User: The target is the putative hemin import ATP-binding protein HrtA: MLTAKNIVKTYGTRQNKTEVLKGIDLKIEAGEFVSIMGASGSGKTTLLNVLSSIDQPSSGEIIIDNQNIEQLSNRQLSEFRKNDLGFIFQEYNLLDTLTVKENILLPMSIRDVSKNETNTLVDTLVKELGIEESVNKYPYQISGGQKQRTSAARAFIHEPKMIFADEPTGALDSKSATDLLQKLRDLQQKNQATIMMVTHDPTAASYSDRIIFLKDGQVYSTLVRGEKKQDMYYREILDTQRVLGGVRHDV
The starting minibinder is: MVIIDLEDVSSSYRFGDIVFLSLKDGTVVVYREDGDKPSRIFRLTKNATSSIFALEEYEEVELRR

Backbone model:
């Protein structure tokens, strides 16, 4: 699904250059749920922005579903982001004057899609994300967890090739975060969706198929869940975080 | 010319280079972010026979701080 080859990202001028990504190679298979983890300043958000075409790499190659995105014009790249990519942000970014259903439909509002097809997609997504009872409610009438599940539905509605999630549980309490992650994982598995999630939270990362750890703009290691139970996988994630210079004990 | 003050914006959503703004009076506008100025601005309206939106173009609209 996604192949990144020698991705470098530098900010600033020749006098004050900061190299944030220092040659990253990675590959994400179709239907895979991958987490990117690292300490603050490791480059994980920059990597998400570059791989999702929000920002351009300084050098290297990015291929998504056999399309080399560096070969696209700015107009083609804009269409690619709209048609083929979905985004889930830590800040819900819901329009407060629109209902849950109306917020989910925003990506479809700029498309020429039949009413029946649109309604079927919405009905399926709200059921899978456990927000069907909220579809006619406004953002001020629902919880933070319900807001983020609404944002997830909005990211899926146009059937993108790949979903990018930037700290999707960062604003949620522990129970709401777990509920979101379980529903997101279930939806991903049912639809065979491809997801890349950036997170610092080992609980969130424990829902993914594998984790790519970043340190100082480089891939440090990869951890694969495989047949492991989630609590063993979680423990291995914690151990890797400790080695990277961050120690977090369970609370 | 229609001027939309950013002070009147209550919420926003970005979808690629498309920006949706919800204004305090309930109006929703849609535009493509193109450098420092949007290229064209539309009003998003609800379809009375469905939940699908329609876009109505604003002429000579400017976003202002």
């Amino acid at each position: 699904m996604l192949t990144a080859k020698n991705i470098v990202k530098t900010y600033g001028t020749r006098q004050n250059k900061t190299e944030v990504l220092k040659g990253i190679d990675l590959k994400i298979e179709a239907g895979e749920f991958v987490s990117i983890m690292g300490a603050s300043g490791s480059g994980k958000t920059t990597l998400l922005n570059v791989l999702s075409s929000i920002d351009q790499p300084s050098s290297g190659e990015i291929i998504i579903d056999n399309q080399n995105i560096e070969q696209l014009s700015n107009r083609q790249l804009s269409e690619f982001r709209k048609n083929d990519l979905g985004f889930i942000f830590q800040e819900y970014n819901l329009l407060d004057t629109l209902t849950v259903k109306e917020n989910i439909l925003l990506p479809m509002s700029i498309r020429d899609v039949s009413k029946n097809e649109t309604n079927t997609l919405v009905d399926t997504l709200v059921k899978e994300l456990g927000i069907e009872e909220s579809v006619n409610k406004y953002p001020y009438q629902i919880s933070g967890g319900q807001k983020q599940r609404t944002s997830a539905a909005r990211a899926f509605i146009h059937e993108p090739k790949m979903i990018f999630a930037d700290e999707p549980t960062g604003a949620l309490d522990s129970k709401s975060a777990t509920d979101l992650l379980q529903k997101l994982r279930d939806l991903q598995q049912k639809n065979q969706a491809t997801i890349m999630m950036v997170t610092h939270d080992p609980t969130a990362a424990s829902y993914s198929d594998r984790i790519i750890f970043l340190k100082d703009g480089q891939v440090y290691s990869t951890l694969v869940r495989g047949e492991k139970k989630q609590d063993m996988y979680y423990r291995e994630i914690l151990d890797t975080q400790r080695v990277l210079g961050g120690v977090r004990h369970d609370v | 010319m229609v001027i939309i003050d950013l002070e009147d914006v209550s919420s926003s959503y970005r979808f690629g280079d498309i920006v949706f703004l919800s204004l305090k009076d309930g109006t929703v506008v849609v535009y493509r972010e193109d450098g420092d100025k949007p290229s064209r601005i539309f009003r998003l309206t609800k379809n009375a026979t469905s939940s699908i939106f329609a876009l109505e173009e604003y002429e000579e609209v400017e976003l202002r701080r």
How does it sit?

Reply: Its strands lie across target helices and a loop. Binder Tyr13, Phe15, Ile18, Phe20, Val28 and Phe53 cover a hydrophobic patch including target Leu95, Leu98, Leu106 and Ile110. Binder Ser10, Ser11 and Ser22 hydrogen-bond to target Asp96, while binder Arg32 and Lys46 pair with target Glu79 and Glu102, respectively. All structures and binding changes here are computed, not measured.

User: Does S51M improve binding?

Reply: No, predicted binding is worse. Binder loop residue Ser51 only grazes target Lys101, Leu105 and Asn119. Methionine may be too bulky there, but the variant cannot be placed reliably, so the cause is uncertain.

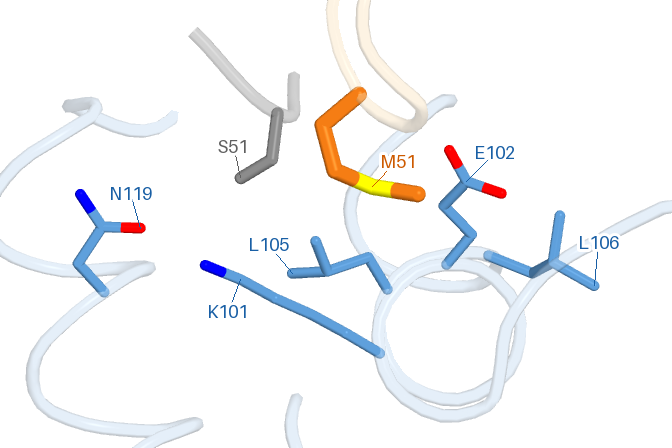
S51M overlaid on the earlier pose, with the old side chain gray, the new orange, and target residues including Lys101, Leu105 and Asn119 blue. These views use one predicted model apiece and draw its polar contacts as dashes; the discussion ignores those that don't recur across predictions.

User: Is F15Y/S22V/S51N a gain, a loss or neutral?

Reply: A predicted loss, with no dependable pose. Tyrosine adds a hydroxyl where binder Phe15 meets target Pro107 and Ile110, and valine lacks the hydroxyl linking binder Ser22 to target Asp96 and Thr97. No substitution can be singled out.

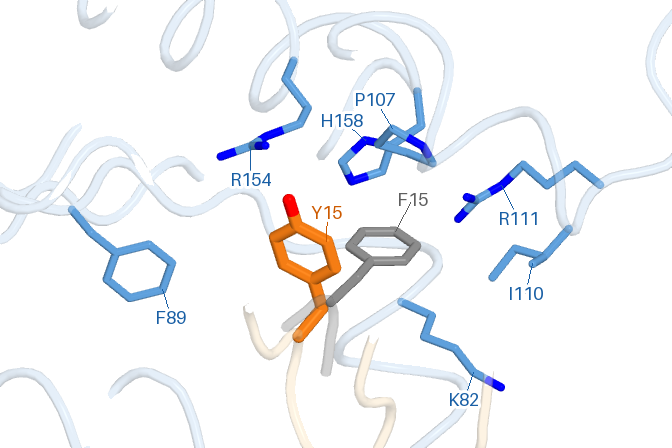
F15Y overlaid on the earlier pose near target Lys82, Pro107, Ile110 and His158.

User: Does S12T/Y13W/K46R tighten or loosen the complex?

Reply: It tightens the modelled complex and becomes the current lead. On the binder's second strand, Trp13 keeps tyrosine's contacts with target Leu106 and Arg154 and trades Leu95 for Asn93 and Pro107. Binder Arg46 retains the salt bridge to target Glu102 and adds a hydrogen bond to the Thr97 backbone, while binder Thr12 stays peripheral. The broader ring and extra bond plausibly help, though neither is isolated.

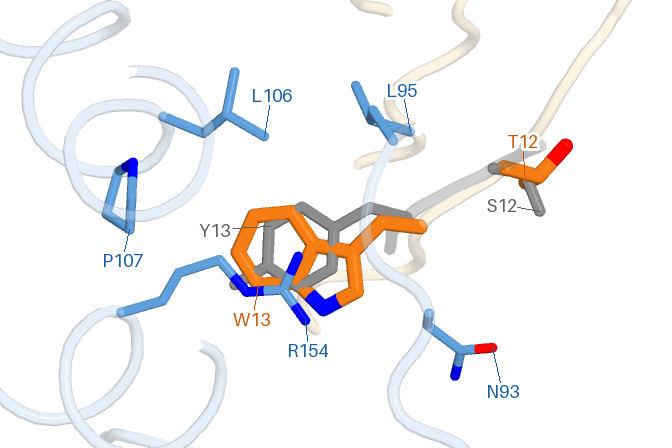
Y13W and S12T with target Asn93, Leu95, Leu106, Pro107 and Arg154.

User: Is S11G/L44K/F53M a better binder than the current lead?

Reply: No, it is predicted to be far poorer, and its placement is unresolved. Glycine removes the binder Ser11 hydroxyl that bonds to target Asp96, methionine replaces the ring against target Leu98, and lysine brings charge near target Leu106. Any could contribute.

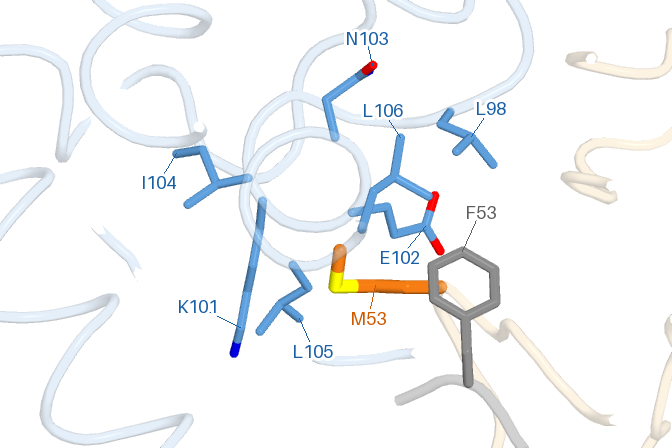
F53M overlaid on the earlier pose near target Leu98, Glu102 and Leu106.

User: With F20L, does binding drop?

Reply: Yes, it drops sharply in the prediction. Binder Phe20, on the third strand, rests against target Leu106 and Ile110; with leucine, no trustworthy pose emerges. Both are hydrophobic, so the ring's size and shape probably matter.

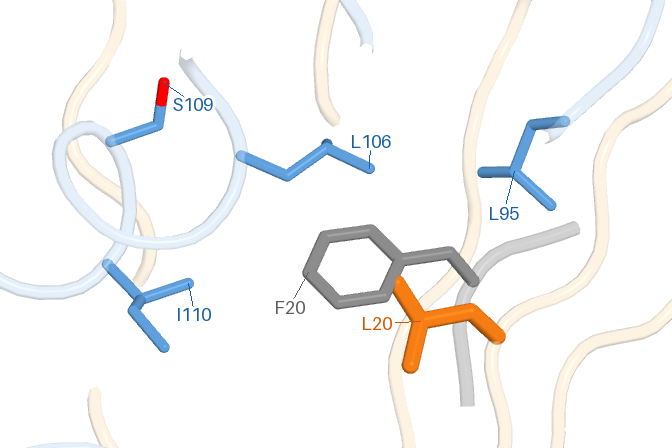
F20L with target Leu95, Leu106, Ser109 and Ile110.

User: Does W13Y/F15Y/T45S/R46K bind any better?

Reply: No, it is expected to bind far worse. It gives up binder Trp13 and Arg46, again adds a hydroxyl to the ring beside target Ile110, and changes binder Thr45, which has no lasting contact. Without a credible pose, their effects cannot be separated.

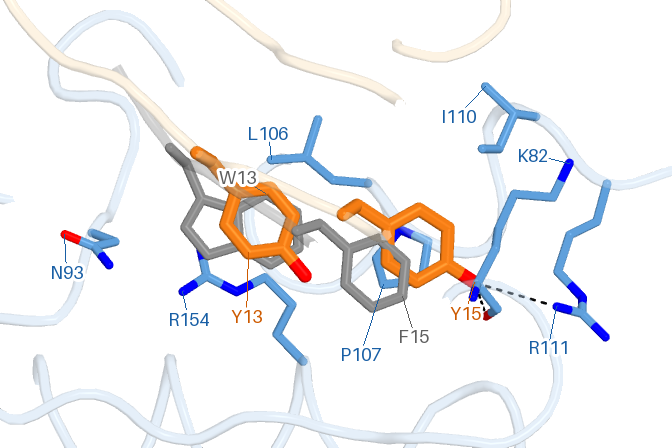
F15Y and W13Y near target Lys82, Leu106, Pro107, Ile110 and Arg154.

User: How would you label D17E?

Reply: Neutral in the model, so Asp17 stays. Either acid in this binder loop hydrogen-bonds to target Ser78 and forms a salt bridge with Arg81, suggesting room for the extra methylene.

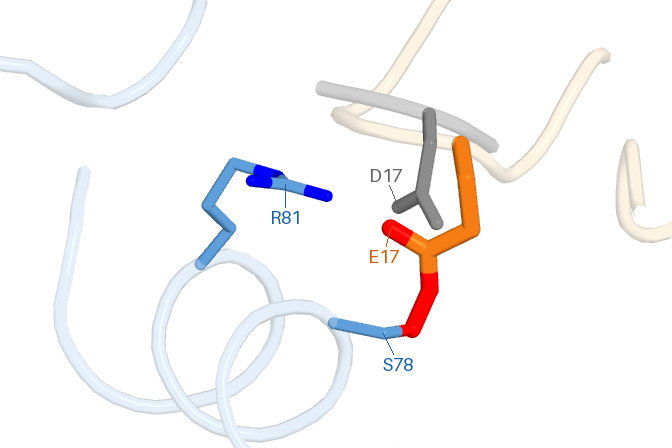
D17E with target Ser78 and Arg81.

User: Is the complex tighter or looser with R14V?

Reply: Tighter, as computed, and this becomes the current lead. Binder Arg14 only brushes target Phe89, valine makes no persistent contact, and binder Arg46 loses its bond to target Thr97. The contacts don't explain the gain; valine's preference for strands might.

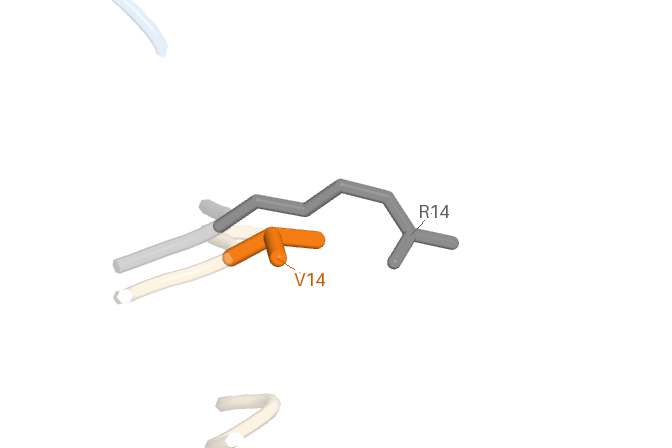
R14V, with no target residue close enough to draw.

User: Does S11D outperform the current lead?

Reply: No, its predicted binding is poorer. Binder Asp11 still touches target Leu95 and bonds to the Asp96 backbone, but serine's bond to the Asp96 side chain gives way to neighbouring negative charges, which probably repel.

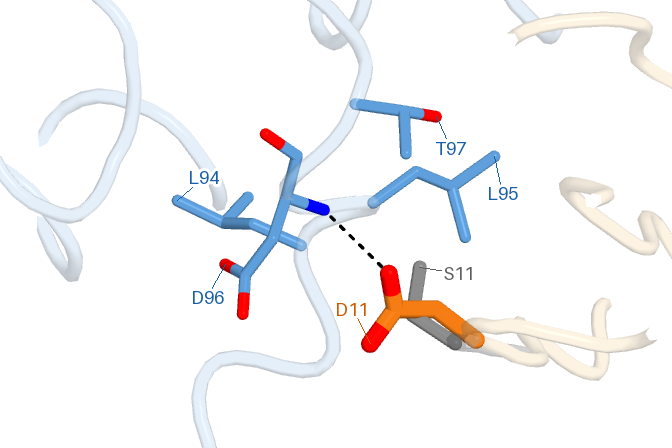
S11D with target Leu94, Leu95, Asp96 and Thr97.

User: Judge F53A: does binding fall?

Reply: Yes, modelled binding falls. Binder Phe53 reaches from a loop onto target Leu98, Glu102 and Ser109. Alanine holds none of these contacts, presumably leaving that surface uncovered.

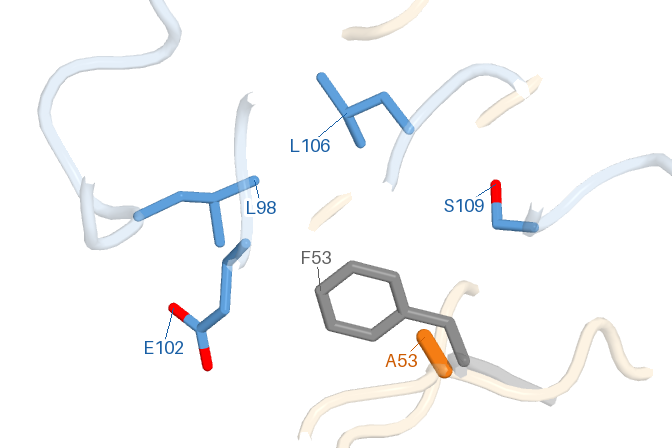
F53A with target Leu98, Glu102, Leu106 and Ser109.

User: Does S11A/F15P/D34E/L44A raise binding?

Reply: No, predicted binding is much weaker. Binder Ala11 keeps target Leu95 but loses the bonds to Asp96. Binder Pro15 drops phenylalanine's contacts and may distort its strand, Ala44 lets go of target Ser109, and binder Glu34 merely skims target Arg75. The damage may be shared.

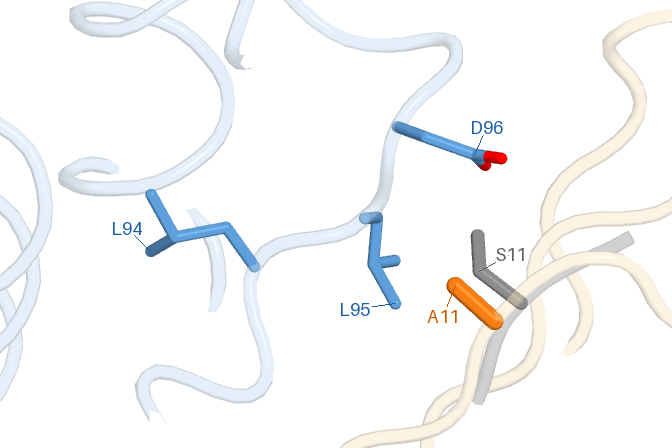
S11A with target Leu94, Leu95 and Asp96.

User: Gain, loss or neutral for T12A/L23P/V30A?

Reply: A computed loss. These binder strand positions have only faint contacts, and Ala30 loses valine's with target Ile110. Binder Ile18 also parts from target Lys82. Proline and alanine suit strands poorly, so a less stable sheet is one possibility.

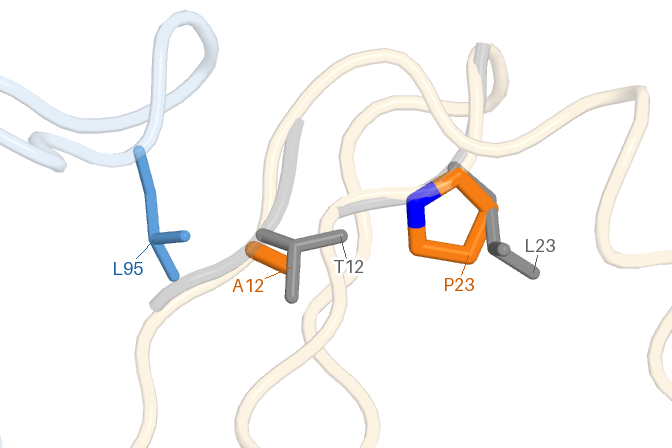
T12A and L23P with target Leu95.

User: Does I18V/L44A/I52V/F53Y tighten or loosen things?

Reply: It loosens the modelled complex. The shortened binder side chains at 18, 44 and 52 lose target Lys82, Ser109 and Thr118, respectively. Binder Tyr53 keeps target Leu98 and Glu102 but not Ser109, and binder Asp17 loses its bond to target Ser78. Small losses probably accumulate.

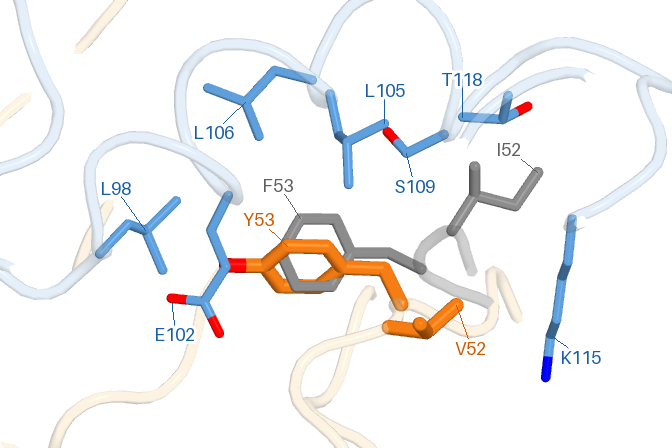
F53Y and I52V near target Leu98, Glu102, Ser109 and Thr118.

User: Is the I52L variant the better binder?

Reply: Yes, by prediction, and it becomes the current lead. Binder Leu52 keeps target Thr118 and adds Lys115, while neighbouring binder Phe53 gains target Leu105. Branching farther from the backbone seems to fit this loop against the helices better.

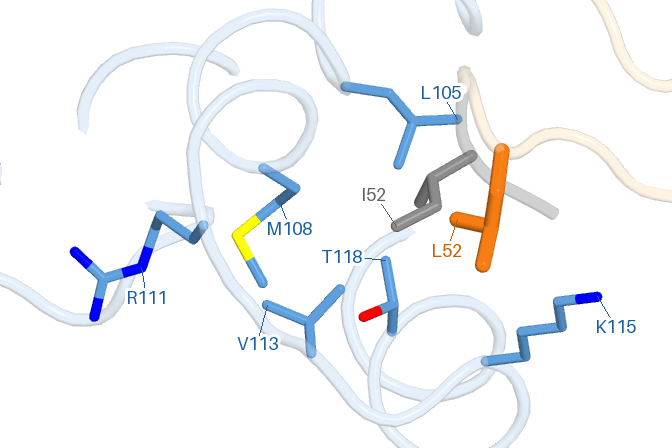
I52L near target Leu105, Met108, Lys115 and Thr118.

User: Does binding drop with R43V?

Reply: Yes, predicted binding drops steeply. Neither residue at this binder strand position steadily contacts the target. Yet binder Trp13 and Phe15 lose target Pro107, Phe15 also loses Ile110, and binder Arg40 nears the like-charged target Arg75. An indirect shift in how the sheet sits seems likely.

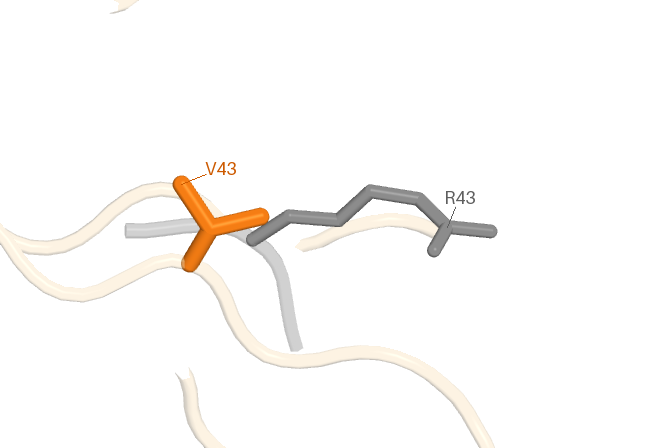
R43V, with no target residue close enough to draw.

User: Does F15D/S22A/R40D/T49E strengthen binding?

Reply: Yes, predicted binding rises, making this the current lead. Binder Asp40 gains a salt bridge to target Arg75, though it also lies near Glu79. Binder Ala22 keeps target Leu95 without serine's bond to Thr97, and binder Glu49 makes no lasting contact. Binder Asp15 surrenders the ring's contacts and only grazes target Phe87. Better charge matching may outweigh those losses, but no substitution is isolated.

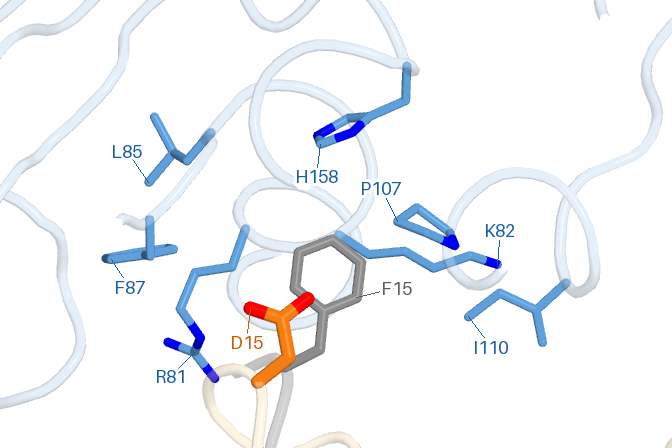
F15D near target Arg81, Lys82, Phe87, Pro107 and Ile110.

User: Which label fits S11E/I18F/S51R/F53L?

Reply: A large predicted loss. Binder Glu11 sets negative charge beside target Asp96, and binder Ser10 loses its bond there. Binder Arg51 forfeits serine's bond to target Asn119, Leu53 hardly reaches the target, and binder Phe18 keeps isoleucine's partners. The trouble at 11 and 53 echoes S11D and F53A, though blame cannot be apportioned.

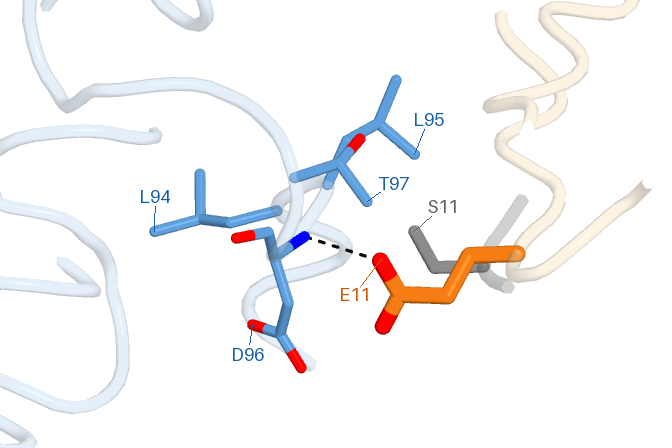
S11E with target Leu94, Leu95, Asp96 and Thr97.

User: Is the complex tighter or looser with D40E/R46K/L52F/L55R?

Reply: Neither; the modelled complex is about as tight, so the current lead stays. Binder Glu40 and Lys46 preserve the salt bridges to target Arg75 and Glu102. Binder Phe52 lies against target Lys115, Thr118 and Asn119, and binder Arg55 pairs with target Asp112. Binder Ser50 and Ser51 lose target Lys115 and Asn119, respectively, perhaps offsetting those additions.

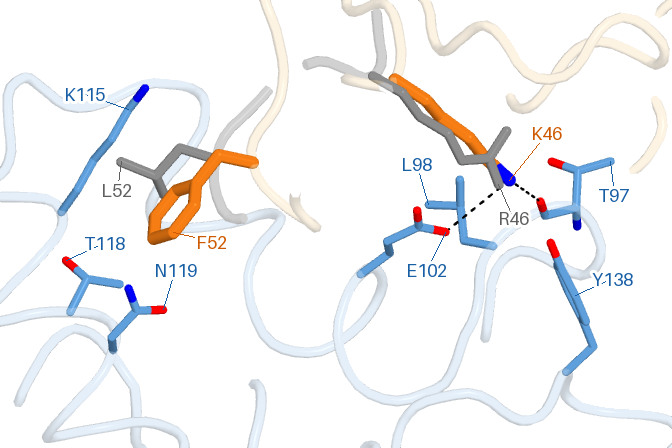
R46K and L52F near target Thr97, Glu102, Lys115, Thr118 and Asn119.

User: Which design is best overall?

Reply: The one carrying S12T/Y13W/R14V/F15D/S22A/R40D/K46R/T49E/I52L. It is predicted to bind far better than the start, with a confidently modelled interface: MVIIDLEDVSSTWVDGDIVFLALKDGTVVVYREDGDKPSDIFRLTRNAESSLFALEEYEEVELRR

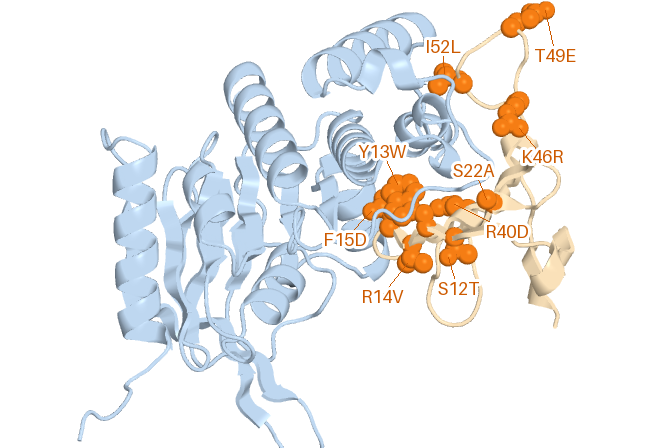
The final complex, with the target pale blue, the binder pale orange and side chains that differ from the start as orange spheres.

User: What does this target want from a binder?

Reply: The predictions favor aromatic cover over its hydrophobic patch: binder Phe20 on target Leu106 and Ile110, Phe53 on target Leu98 and Leu106, and probably Trp13 across target Leu95, Leu106 and Pro107. Binder Ile18, Val28 and Val30 fill in around them. Leucine is favored over isoleucine at binder position 52, and position 15 can do without a ring, at least in combination.

At the rim, they favor binder Ser10 and Ser11 donating hydrogen bonds to target Asp96, an acid at 17 for target Arg81, acids at 34 and 40 for target Arg75, and a basic residue at 46 for target Glu102. Binder Arg32 pairs with target Glu79, and binder Ser51 bonds to target Asn119.

The predictions argue against acids at binder position 11, shrinking Phe20 or Phe53, and, less certainly, replacing Ser51 or putting proline in the strands. Positions without target contacts also need care, since valine improves predicted binding at 14 but sharply weakens it at 43.